# Mutating a minibinder against a bacterial peroxiredoxin

A phenylalanine sits one residue from the end of this bacterial peroxiredoxin, on a strand that runs beside a helical surface of leucines, alanines and glutamates. Our 92-residue minibinder pairs its first strand with that strand and lays its first helix across the neighboring surface.

Target sequence: MTQTSSSVAGAGAAGLRGKKLGVLLATAPASSNFAPVVALLSTALEEGLSVYLYCIDDGVRCAGTAELQALKARGLNLFACAYGAHRRHIAVDETAAFSGLTVVSDLIAGTDTFIAFT

Starting binder: DDDDEVVGLLRMPHSEILPIAQLFARAARRLLREDDDPDAGYEIYLGQVDADGRVRPIIRIRVDSPDGEPTVTVPPPSPDVGDYGVRLRRRR

Predicted complex (target, then binder):
């Protein structure tokens, strides 16, 4: 027998408004990670978080997707590894802020919650 | 695609466990709204990560429909900031 706590509704996602969420995505759009990550980011934006996504490794292929570009238009701070893009022959352009790994360390240190999907 | 399981490694303060769990529950509702299978659901496990890289559940959430209230199991002792993980699994 478990004594479960009462309501979660009062302490729900509304308690995160104004907080910063950082996400690292290392896998390609075809990975099972993609749809859940898109849903998470969309939900976080809806709840009023400041949302940052860094696409690394095969994840750089996600940056140009329609899903992530739609989120960028809604305020997602979208980053992608410049080195990873170069190795994969992906043009460095305006679809994301193409940058180095120091941005990852800045996001880890500067966000209230950081989540890596690899 | 047989891989219905997603694992995230989290760094967050313990005080954010419930709000983050709720964020994942709402994300799962969003996924279900677009799911072809009306019987689909999600199980979400939030907890500390063991030596094998598996999430030892502190909170289990079931989302059975895009509109239903999630089912939540009670949390553990209150550590400070630690290595947490989330496991999101689609259930048929």

Every structure and every gain or loss in binding described here comes from computation, with no measurement to confirm it. Each mutant is built on the best design so far and compared with it, and mutations are always in the binder.

1. What does A21L+I58V do to the starting design? Result: predicted binding is much weaker. Position 21 in the binder's first helix and position 58 in its third strand make no lasting contact with the target, before or after. The contacts do not explain the loss, though a larger leucine and a smaller valine might disturb the binder's own packing.

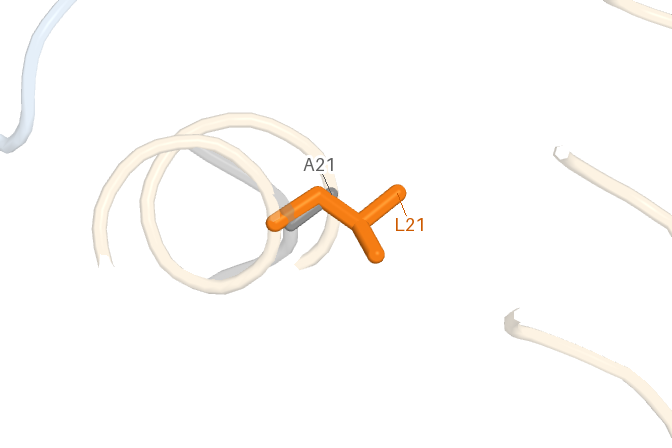
A21L, with the old side chain in gray and the new in orange; target residues, blue in close-ups, are too distant to appear here. The close-ups each come from a single predicted structure, whose polar contacts are dashed; a bond that most other predictions lack is treated as absent in the text.

2. How does R30E+V74E fare? Result: predicted binding is essentially unchanged, and the starting design stays. On the first helix, R30 lies against target A39, hydrogen-bonds to S42 and forms a salt bridge with E46. Glutamate gives these up and puts a like charge near target E46, while the loop mutation V74E loses only a glancing contact. The salt bridge appears dispensable.

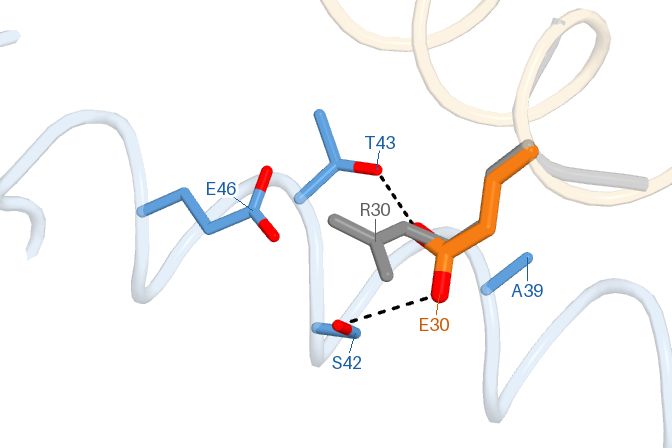
R30E beside target A39, S42, T43 and E46.

3. What happens with D3Y+E16R+I20Y+L23H? Result: the mutant scores far below the starting design. On the first helix, E16R turns a salt bridge with target K19 into a meeting of positive charges. The bulkier Y20 reaches target L21, and H23 sets a polar ring against target L16 and L40, albeit with new hydrogen bonds. Y3, in a loop, has no stable contact. Repulsion, crowding and buried polarity are all plausible causes.

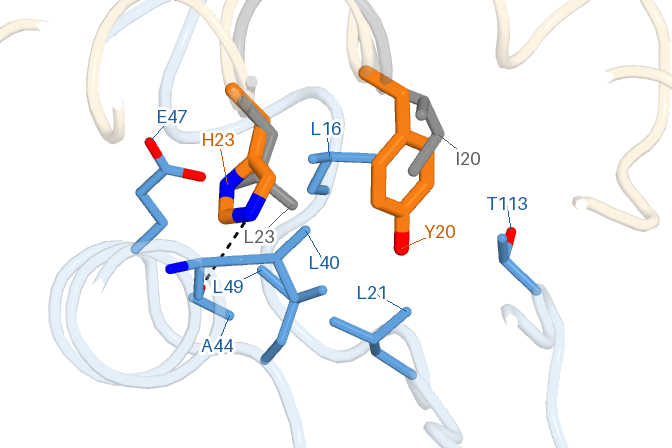
L23H and I20Y among target residues including L16, L21, L40, E47 and T113.

4. What is the effect of G8A+L18E+R26Y? Result: predicted binding is improved, and all three mutations are carried forward. In the first strand, A8 adds a methyl group that rests on target F117, which glycine only grazed. On the first helix, R26Y trades a salt bridge with target E47 for light contact with V8, T43 and E47, while position 18 stays off the interface. The new strand packing is an appealing explanation, but no mutant isolates it.

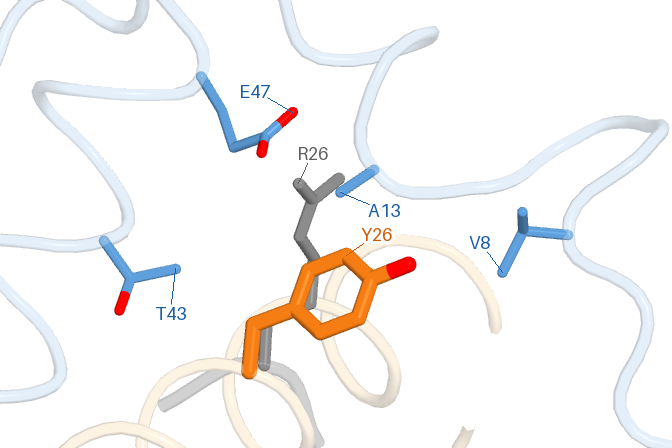
R26Y with target V8, A13, T43 and E47.

5. How does A8Y+L10M compare? Result: it is expected to reduce affinity. Both mutations lie in the first strand. Y8 still meets target F117 and adds a hydrogen bond to N33, and M10 keeps the contact with target I115. However, binder V6 loses its hold on target S32, N33 and F117, suggesting that the large ring crowds this end of the strand. The methionine could also contribute.

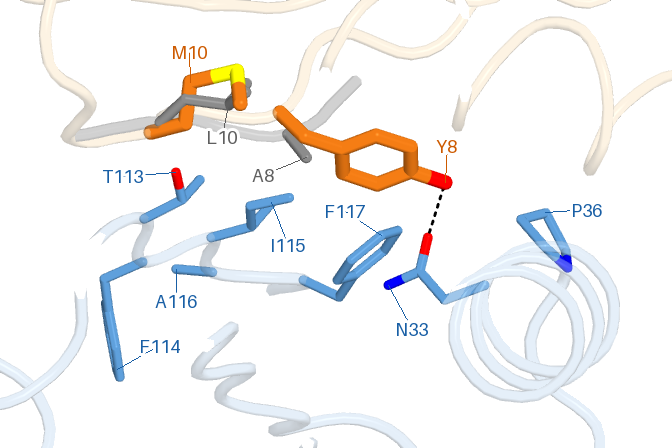
A8Y and L10M beside target N33, P36 and T113 through F117.

6. What about L9E+R30E? Result: it scores about level with the best design so far and is not kept. Strand position 9 hydrogen-bonds to target A116 through its backbone, which glutamate does just as leucine did. On the helix, E30 loses the salt bridge with target E46 but hydrogen-bonds to S42 and T43. Again, position 30 seems to accept either charge.

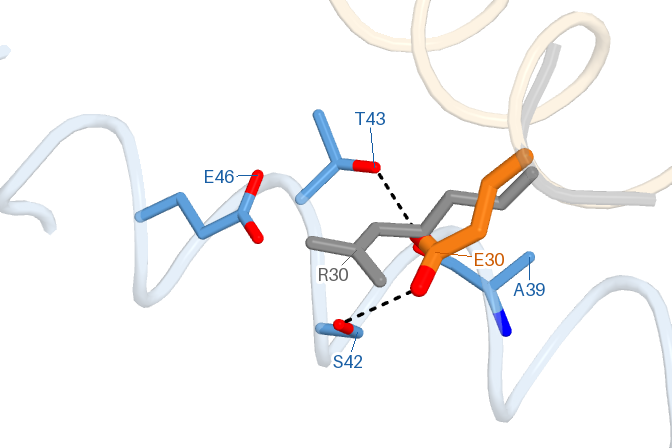
R30E shown with target A39, S42, T43 and E46.

7. Where does V6Y+M12N+P19I land? Result: it is strongly disfavored by the calculation. In the first strand, Y6 touches target P36 in place of S32, N33 and F117. Loop residue 12 exchanges packing on target T113 for contact with F114 and hydrogen bonds to the backbone of I108 and T111. On the helix, I19 keeps target L16 and adds K19, while binder L23 loses target T43 and E47. Such scattered changes suggest a shifted binder, with no single culprit.

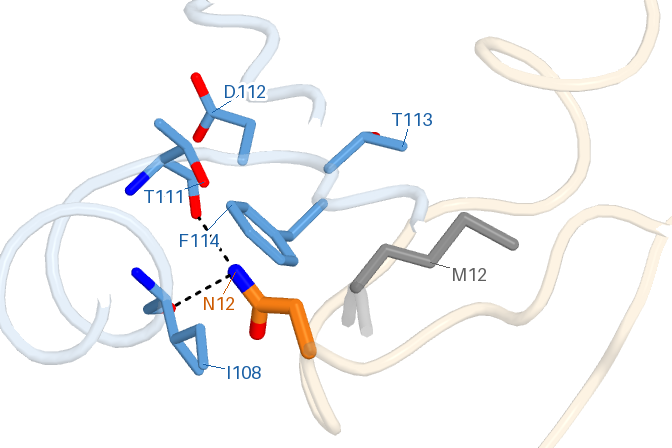
M12N near target I108 and T111 through F114, with the old binder laid onto the new pose.

8. What does V6A+L9R do? Result: predicted binding hardly moves, and neither mutation is kept. The smaller A6 retains target N33 and touches P36 in place of S32 and F117. R9 preserves the backbone hydrogen bond to target A116. With leucine, glutamate and arginine all tolerated, position 9 appears to work through its main chain.

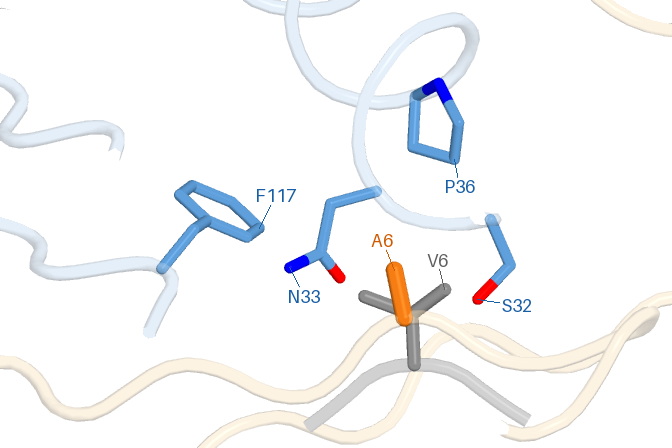
V6A with target S32, N33, P36 and F117.

9. How does D3P+L88I fare? Result: it scores above the best design so far and takes its place. P3, in the opening loop, brushes target S32. In the fourth strand, I88 touches target P36 more lightly than leucine did, and elsewhere binder Q22 and V72 gain contact with target V8. The contacts explain little, though proline may stiffen the loop and branched isoleucine generally suits a strand.

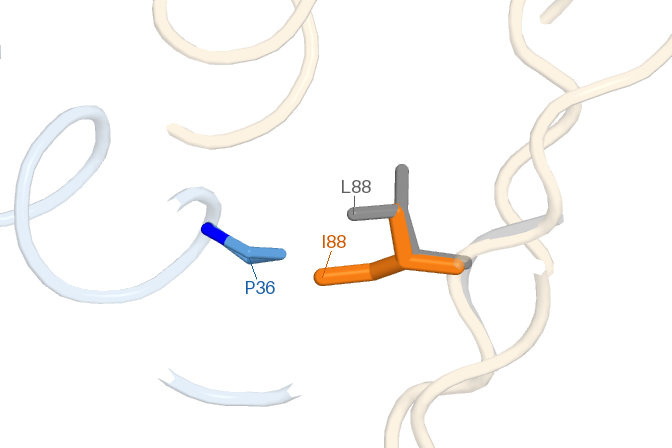
L88I next to target P36.

10. What comes of I20V+L23E? Result: a large drop in affinity is predicted. On the first helix, L23 nestles among target L16, L40, T43, A44 and E47. Glutamate keeps only the packing with L16 and brings its negative charge close to E47. The shorter V20 also draws back from target L16 and T113. Both mutations strip nonpolar contact from the middle of the interface, which probably accounts for the loss.

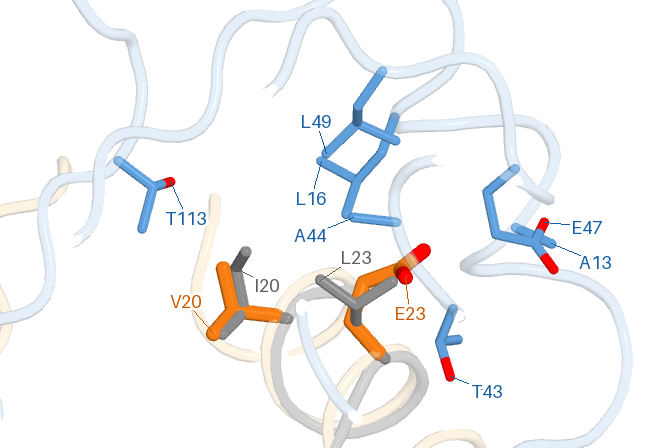
L23E and I20V with target residues including L16, T43, A44, E47 and T113.

11. What happens with L10I+I17L+G47A+G82R? Result: predicted binding is stronger, and all four are carried forward. Only strand position 10 contacts the target, resting on I115 as either leucine or isoleucine. L17 in the first helix, A47 in the second strand and R82 in a loop have no regular partner on the target. The gain is not evident from the contacts; replacing two flexible glycines may steady the fold.

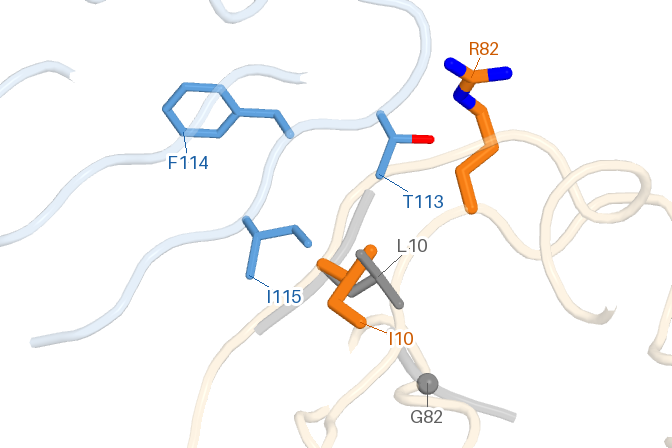
L10I and G82R, with target T113, F114 and I115.

12. How does Q22R+R62E compare? Result: the calculation shows no clear preference, so the pair is left behind. On the first helix, R22 lies against target G12 as glutamine did, and position 62 in the third strand remains outside the interface. Binder L23 loses contact with target E47, and binder Y26 with target T43 and E47, at no apparent net cost.

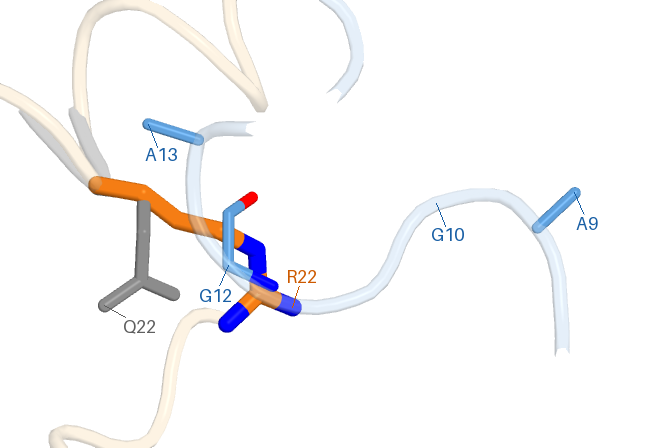
Q22R near target A9, G10, G12 and A13.

13. What is the effect of L23E+R30L? Result: it scores far below the best design so far. The mutant cannot be placed reliably on the target, so its new contacts are unknown. It removes both the leucine that covers target L16 and L40 and the arginine that pairs with target E46. Since position 30 tolerated glutamate and both L23E mutants fall sharply, L23E is the likelier cause, although R30L is never tested alone.

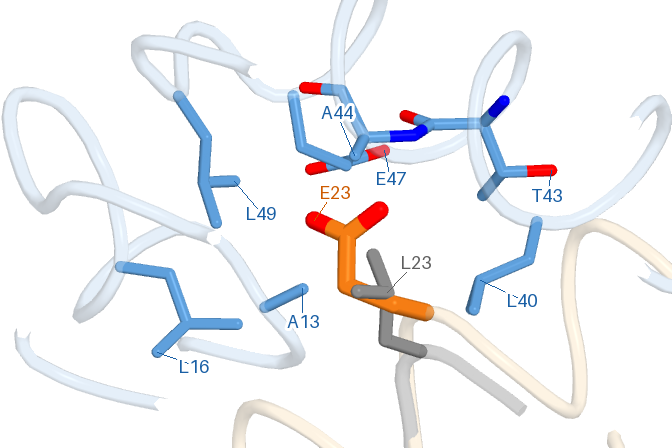
L23E laid onto the earlier design's pose, with target residues including L16, L40, A44 and E47.

14. What about Y26R+E34L+V72I? Result: predicted binding is reduced. By now, the ring of binder Y26 lies against target A13, T43 and E47. Arginine restores the salt bridge with E47 but loses the other contacts. Helix position 34 and loop position 72 make no persistent contact in either form. The lost ring packing may matter, but so may the effect of E34L on the binder itself.

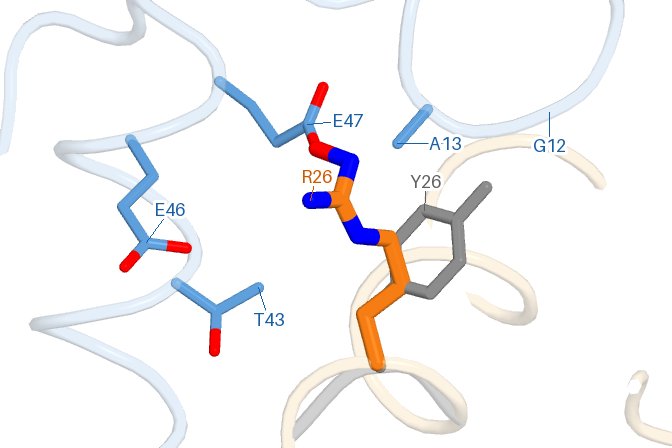
Y26R with target G12, A13, T43, E46 and E47.

15. Where does V7L+L9R+I10T+E16Q land? Result: it is expected to reduce affinity greatly. On the helix, E16Q replaces the salt bridge to target K19 with a hydrogen bond to T113. In the strand, T10 brings a polar side chain against target I115, L7 remains peripheral, R9 keeps its backbone bond, and neighboring V6 loses its target contacts. L9R was tolerated earlier, so suspicion falls mainly on the lost charge pair and the threonine.

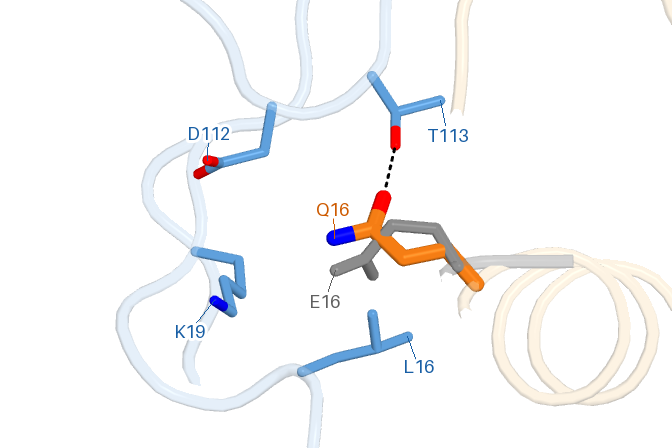
E16Q beside target L16, K19, D112 and T113.

16. What does Q22R+Y26R+V72I do? Result: predicted binding is about the same, and the mutations are not kept. R22 lets go of target G12, I72 stays clear of the target, and R26 forms its salt bridge with target E47 while also touching T43. Arginine at 26 is therefore not always a penalty. The difference from mutant 14 could reflect that T43 contact, the presence of Q22R or the absence of E34L.

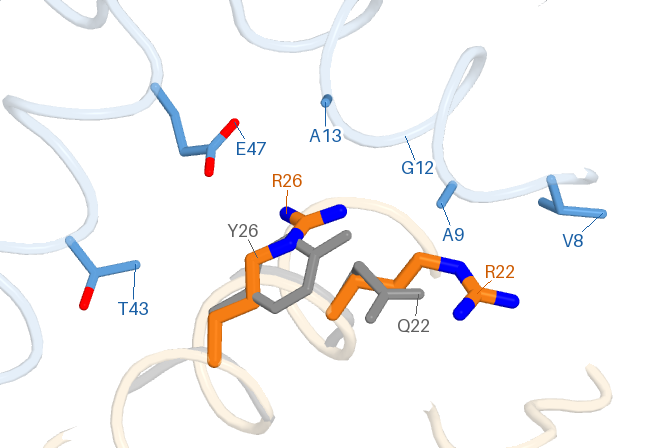
Y26R and Q22R with target V8, A9, G12, A13, T43 and E47.

The best design overall is mutant 11, which carries D3P+G8A+L10I+I17L+L18E+R26Y+G47A+G82R+L88I. Its predicted binding is far stronger than that of the starting design, and its interface is modelled with confidence.

Final binder: DDPDEVVALIRMPHSELEPIAQLFAYAARRLLREDDDPDAGYEIYLAQVDADGRVRPIIRIRVDSPDGEPTVTVPPPSPDVRDYGVRIRRRR

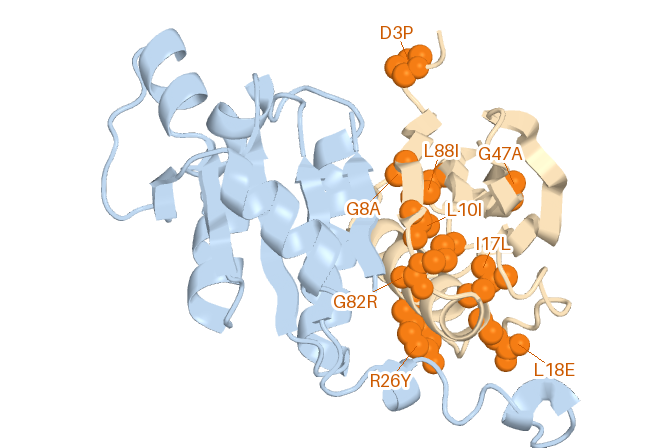
The final complex, with the target in pale blue, the binder in pale orange and side chains that differ from the start as orange spheres.

Along the target's strand, the predictions favor a binder that pairs backbone to backbone, through positions 9 and 11, with target A116 and F114. The side chain at 9 can vary. Around it, they favor compact nonpolar residues: valine or alanine at 6, alanine at 8 against target F117, and isoleucine or leucine at 10 against target I115.

On the binder's helix, they favor leucine at 23 and isoleucine at 20, which together with F24 cover the nonpolar patch around target L16 and L40, and glutamate at 16 opposite target K19. Binder A27 and L31 extend that cover over target A39. Tyrosine suits position 26, while salt bridges to target E46 and E47 appear optional. Every improved mutant also changes residues with little or no target contact, so the supporting fold deserves attention.

The clearest thing to avoid is a charged or polar residue at binder position 23. Tyrosine at 6 or 8, a change of size at 20, threonine at 10 and loss of the negative charge at 16 also appear only in mutants with weaker predicted binding, though always alongside other mutations.